Student: The target is molybdenum cofactor cytidylyltransferase from Colwelliaceae: MAIYQQEELAIIVLAAGQSARLGQMKQLVTINGKTLVARQLEQALSLTSAVYCVLGFQAQQVQAQIDHLPIQTIINSQWSSGMASSIAKGVAALAPNSAAVMLVLVDQWQLTSADLLAQARYWQQCPSTIIVAQDINASTDQQSIGPPVIFPRQYFAQLQQLQGHQGAKRLLKKYQNRLLKVPLAHAFIDLDTPEQLNELHKIIGNSTAL

The starting minibinder has 77 residues: MKTLQELMEEALREMKESGKPPADVAQKVRVRFFRLAREAGRTTKEDYAELNRLLQEALKKVFGDEYEKIKKKLGLK

Predicted complex (target, then binder):
Amino acid sequence: MAIYQQEELAIIVLAAGQSARLGQMKQLVTINGKTLVARQLEQALSLTSAVYCVLGFQAQQVQAQIDHLPIQTIINSQWSSGMASSIAKGVAALAPNSAAVMLVLVDQWQLTSADLLAQARYWQQCPSTIIVAQDINASTDQQSIGPPVIFPRQYFAQLQQLQGHQGAKRLLKKYQNRLLKVPLAHAFIDLDTPEQLNELHKIIGNSTAL
Amino acid sequence: MKTLQELMEEALREMKESGKPPADVAQKVRVRFFRLAREAGRTTKEDYAELNRLLQEALKKVFGDEYEKIKKKLGLK
């Protein structure tokens, strides 16, 4: 029996951070009655059965909102040292047969299942290549790249050695001439401040008709 | 007419023939029915709890003695 090729792709939703500037936990902000963390995990599950969520700050509270989903939860007690530790913990937990991993942030609330699928399809065409999102509105800033990012298995050891605050940016810079950049402006809309939360509420209000 | 549990049992038996580890088979079937429930608009916590319950009944029938190990590995109640 053939298994879908996308089942060889793991997805890690990074949800371990503290949301100090927002004044509330971004993981638990809701859109139409669902938390951001549940929404992102449900979108990942539409692509693969190998879905992981890395938790940290107040992990038990976040876990209660997702424990009904068919995902694996990883608790990173070192979350305060920066995103690199969460990436390292997540990659260390991957099943041995994982061919690649997609890293997605919990607060990328404008991403859709179709956006994630498009990234995965580029990886299927170029299975040894790092696939990154690119901000199409940055005309002079051609290095505005970031999650969703797909790392093929050959990079897993380096992902597990990451340290500090820059997450995977060090690897992306190291391999900058080998990246496949996929335009995806929705990936660059964050939720870190009350102003950004107001923008979220504004957009949701405009879209409730359809 | 087949019940939802019977459909899960059928899917589990079909995938079991692949020779993959039982927990991997169980996870793939679980996600398949999760996706079907989402397509049908059945996405409450109560809806998912019922799917998890039916999956466990199906796992008992298909995997017998290995059910408890699979339950633990998948984090089922």

Where do they meet?

Tutor: The binder's second helix lays Val31 and Phe34 on a hydrophobic patch around target Leu45, Leu69 and Pro70, while its Arg35 and Arg38 pair with target Glu7 and Glu42. Its third helix covers target His68. All structures and binding outcomes here are computed, not measured.

Student: What does the first round, Phe34→His/Ala49→Lys, do?

Tutor: Predicted affinity falls, so the start remains the working design. Phe34 touches target Glu42, Leu45, Leu69 and Pro70; the smaller, more polar histidine keeps only Pro70, which may explain the loss. Binder position 49, in helix 3, makes no steady contact either way.

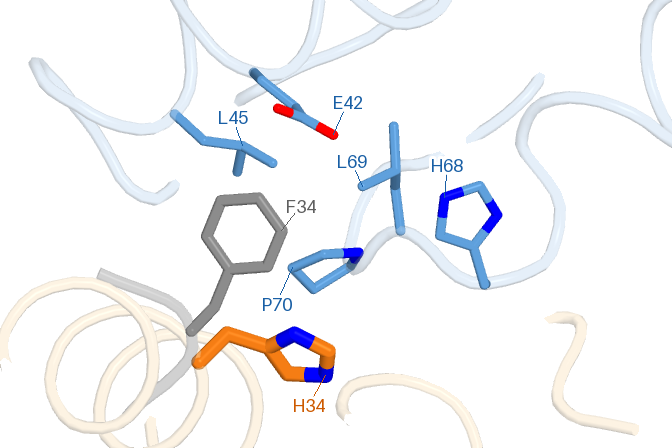
Phe34→His beside target Leu45, Leu69 and Pro70, with the old side chain gray, the new orange and the target's residues blue. In every panel, a dashed line is a polar contact in that particular model; the discussion ignores those that don't recur across predictions.

Student: And Arg30→Lys/Arg35→Lys?

Tutor: The pair is predicted to impair binding severely. Arg30 originally rests on target Pro70, and Arg35 bonds to target Glu7 and the Leu45 backbone. The variant cannot be placed reliably, suggesting that charge alone cannot replace arginine's broad hydrogen-bonding group at one or both positions.

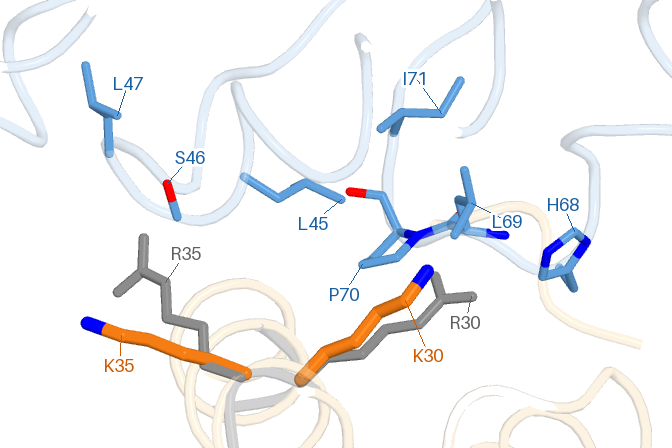
Arg30→Lys/Arg35→Lys overlaid on the earlier pose, near target Leu45 and Pro70.

Student: What about Val31→Leu/Phe34→Leu?

Tutor: Predicted affinity falls steeply, with no trustworthy pose. Both original residues lie against target Leu45 and Pro70. Leucine is also hydrophobic, so shape probably matters here.

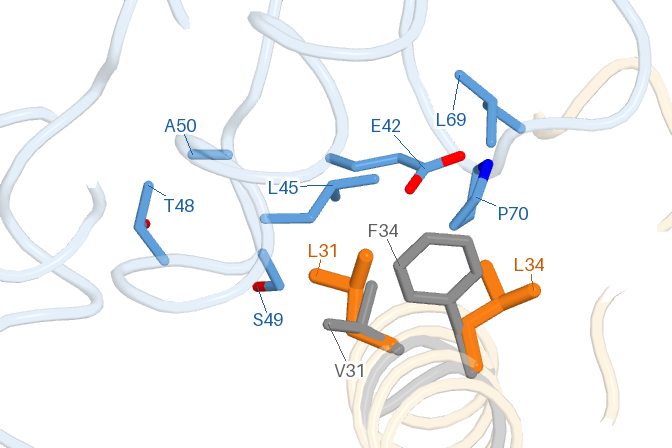
Val31→Leu/Phe34→Leu overlaid on the earlier pose, near target Leu45, Ser49 and Pro70.

Student: How does Arg30→Tyr/Arg35→Val fare?

Tutor: It is predicted to impair binding. Tyrosine still meets target Pro70, but valine only grazes the target. Losing Arg35's salt bridge and backbone hydrogen bond is the likelier cause.

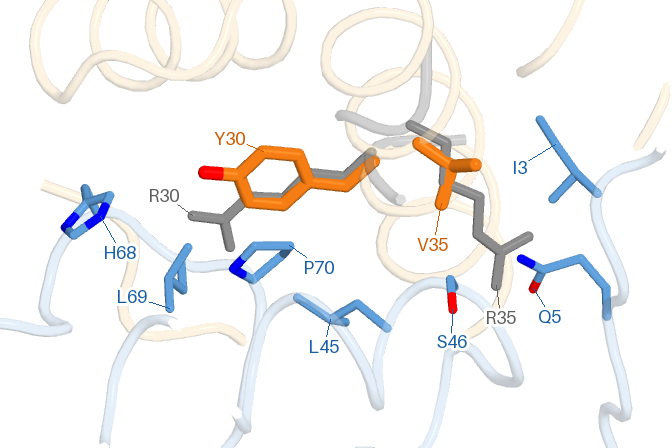
Arg30→Tyr/Arg35→Val with target Leu45, Ser46 and Pro70.

Student: And Gln27→His/Ala49→Lys?

Tutor: Predicted affinity rises, and this becomes the working design. In helix 2, His27 keeps glutamine's hydrogen bond to the target Ser49 backbone and trades the one to Pro70 for packing. Lys49 brushes target His68, while binder Arg38 and Thr43 gain hydrogen bonds to target Ser113 and Lys34. A ring against proline may help, but neither mutation is tested alone.

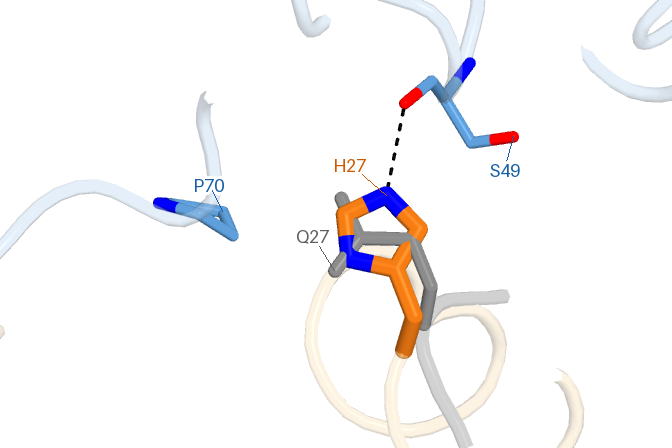
Gln27→His beside target Ser49 and Pro70.

Student: From there, what does Lys45→Leu/Lys49→Val do?

Tutor: Predicted affinity falls sharply, and the binder's placement becomes uncertain. Lys45, in helix 3, normally donates a hydrogen bond to the target Ala64 backbone, and both lysines reach target His68. Hydrocarbon side chains cannot supply that bond, a possible reason.

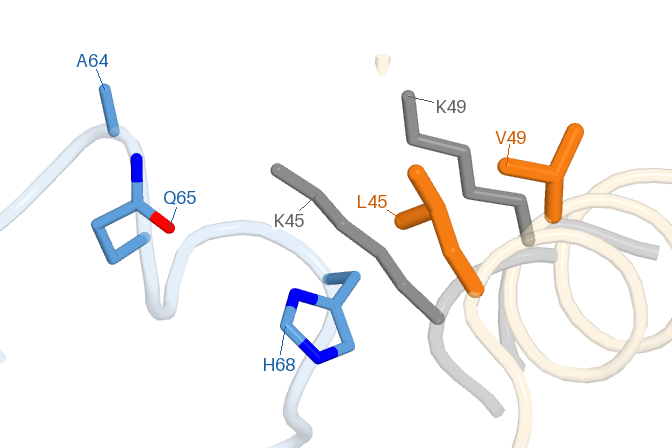
Lys45→Leu/Lys49→Val overlaid on the earlier pose, near target Ala64 and His68.

Student: What about Arg30→Lys/Lys45→Arg?

Tutor: This round is predicted to impair binding greatly. Arg45 keeps lysine's contacts and adds a salt bridge to target Asp67, and binder Arg35 regains its bridge to target Glu7. However, Lys30 lacks the bond to the target His68 backbone that Arg30 makes in the working design, and binder Arg38 and Tyr48 lose polar links to target Glu42. The losses apparently outweigh the gains.

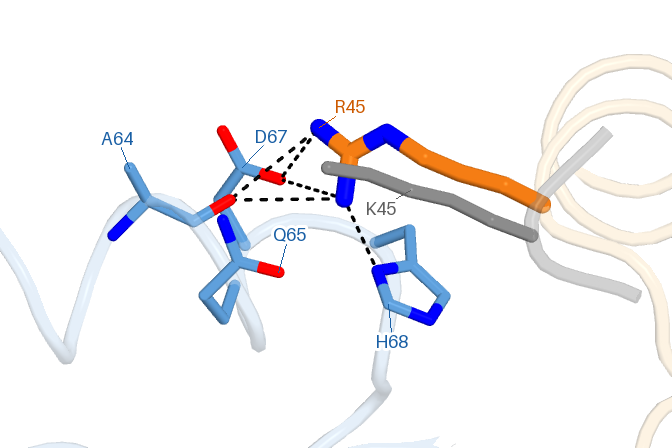
Lys45→Arg with target Ala64, Asp67 and His68.

Student: And Lys28→Asn/Phe34→Leu?

Tutor: Predicted affinity falls. In helix 2, neutral asparagine gives up Lys28's salt bridge to target Glu7. Leu34 touches target Leu45 instead of Leu69, and binder Val31 loses its own contact with Leu45. Either charge or packing could be responsible.

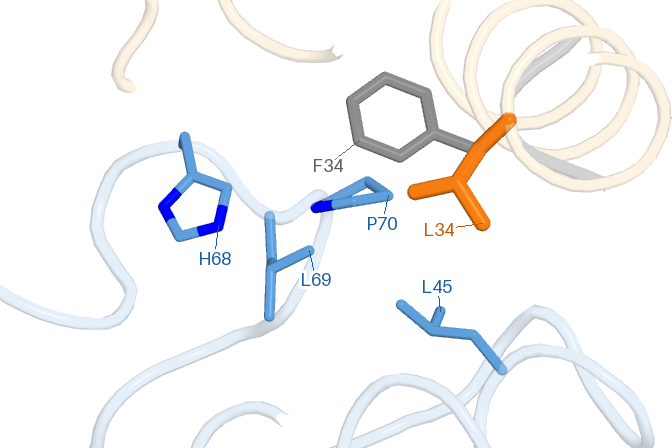
Phe34→Leu among target Leu45, Leu69 and Pro70.

Student: What happens with Arg35→Pro/Lys45→Arg?

Tutor: Predicted affinity falls a long way, leaving no dependable pose. Proline cannot reproduce Arg35's hydrogen bonds to the backbone of target Leu45 and Thr48, and it may also distort helix 2.

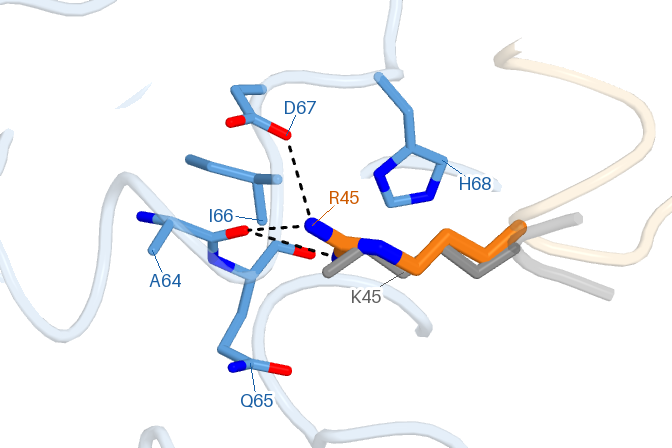
Lys45→Arg near target Ala64, Gln65 and His68.

Student: And Arg38→Tyr/Thr43→Asp?

Tutor: Predicted affinity is essentially unchanged, so the working design stays. Tyr38 touches target Glu42 without arginine's salt bridge. In the binder's loop, Asp43 turns a hydrogen bond with target Lys34 into a salt bridge, but sits near the similarly negative Glu42. These effects may cancel.

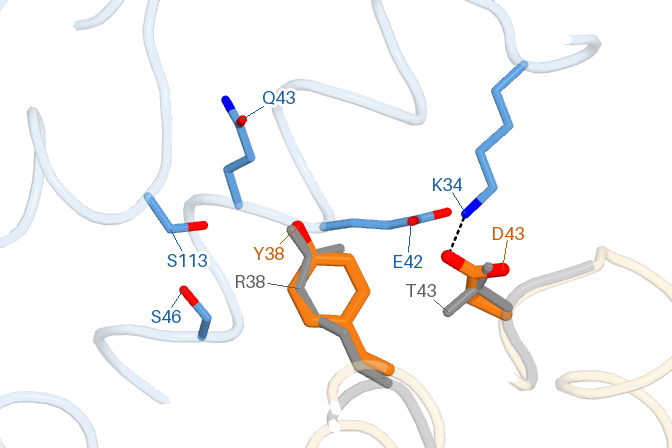
Arg38→Tyr/Thr43→Asp with target Lys34 and Glu42.

Student: How about Lys28→Thr/Arg35→Pro?

Tutor: These mutations are predicted to impair binding badly, and no convincing complex emerges. They remove Lys28's pairing with target Glu7 and Arg35's grip on the target backbone, and proline may again strain the helix.

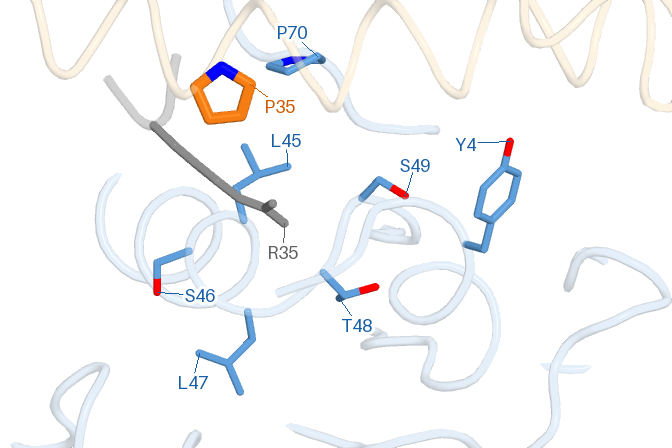
Arg35→Pro near target Leu45, Ser46 and Thr48.

Student: What does Arg38→Ser/Leu74→Asn do?

Tutor: Predicted affinity rises greatly, making this the working design. Ser38 drops arginine's contacts with target Glu42 and Ser113, and position 74, in helix 4, has no steady contact before or after. Elsewhere, binder Lys28 gains a hydrogen bond to target Ser49 and Arg35 a salt bridge to target Glu7, while Tyr48 loses its bond to target Glu42. Helix 2 may settle better, but the contacts do not clearly explain so large a gain.

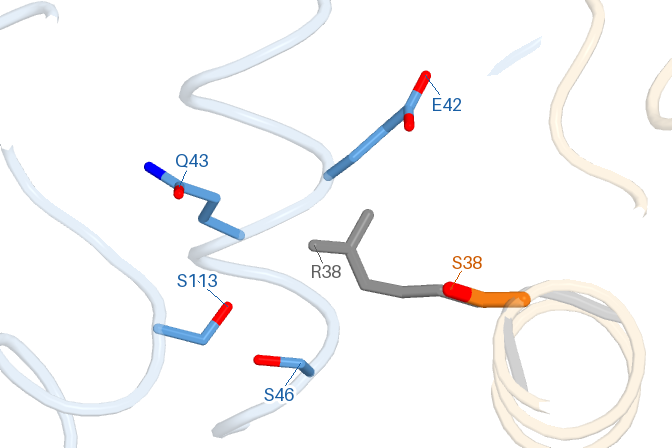
Arg38→Ser near target Glu42 and Ser113.

Student: And Arg30→Met/Phe34→Val?

Tutor: Predicted affinity falls heavily. Both new residues still touch target Pro70, but methionine loses the bond to the target His68 backbone, and the short valine misses target Leu69. Either loss could matter.

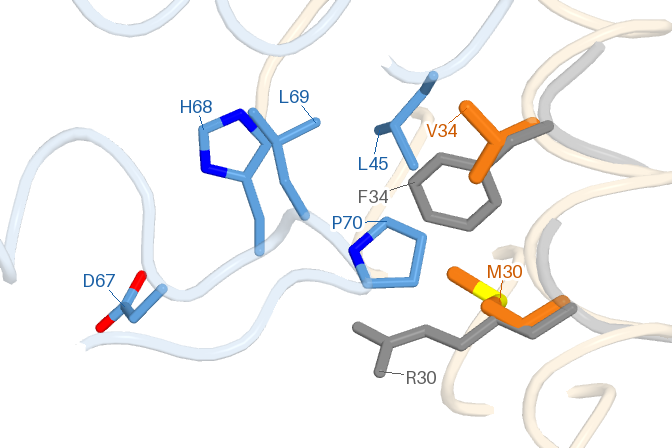
Arg30→Met/Phe34→Val with target His68, Leu69 and Pro70.

Student: What about Lys28→His/Arg35→Tyr?

Tutor: They are predicted to impair binding strongly, and the pose is unreliable. The rings probably cannot mimic the long, flexible side chains that reach target Ser49, Glu7 and the Leu45 and Thr48 backbone.

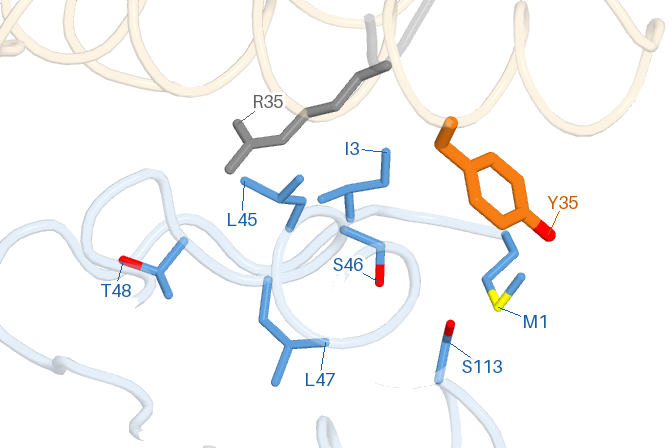
Arg35→Tyr near target Leu45, Ser46 and Thr48.

Student: And Arg35→Met/Lys45→Met?

Tutor: Predicted affinity falls steeply. Met35 lies against target Leu45 and Ser46, and Met45 against target Gln65 and His68, but the salt bridge and backbone bonds vanish, as does binder Lys28's bond to target Ser49. Packing seems a poor substitute for these polar contacts.

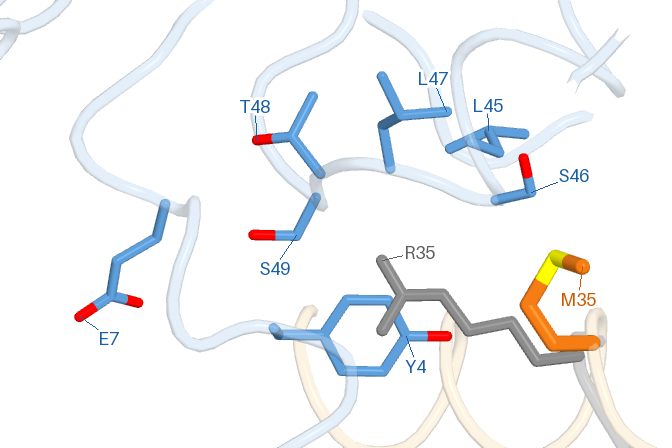
Arg35→Met with target Glu7, Leu45 and Ser46.

Student: Which design is best overall?

Tutor: The one carrying Gln27→His/Arg38→Ser/Ala49→Lys/Leu74→Asn, with a confidently modelled interface and predicted affinity far above the start: MKTLQELMEEALREMKESGKPPADVAHKVRVRFFRLASEAGRTTKEDYKELNRLLQEALKKVFGDEYEKIKKKNGLK

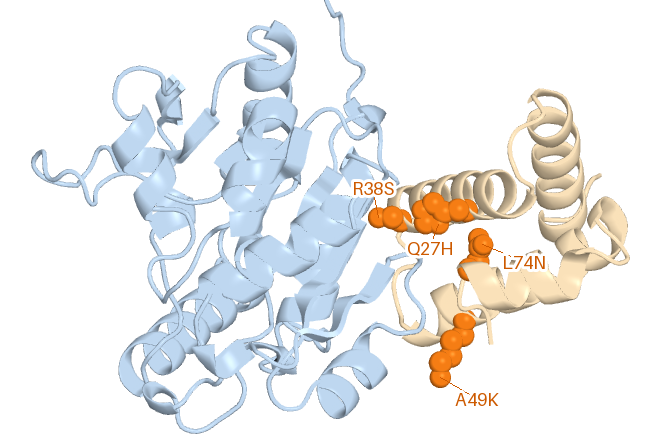
The final complex, with the target pale blue, the binder pale orange and side chains that differ from the start as orange spheres.

Student: So what does this target want from a binder?

Tutor: The predictions favor a closely fitted hydrophobic center, with binder Val31 and Phe34 over target Leu45, Leu69 and Pro70, and binder Tyr48 alongside. Around it they favor hydrogen bonds to the target's backbone: from binder His27 to Ser49, Arg30 and Asn52 to His68, Arg35 to Leu45 and Thr48, and Lys45 to Ala64. A small serine at binder position 38 is favored together with Asn74, so the salt bridge to target Glu42 appears dispensable.

Because the mutations come in pairs, individual roles remain inferences. Still, the predictions argue against shrinking Phe34, replacing Arg30 or Arg35 even with lysine, making position 45 hydrophobic, or putting proline in helix 2.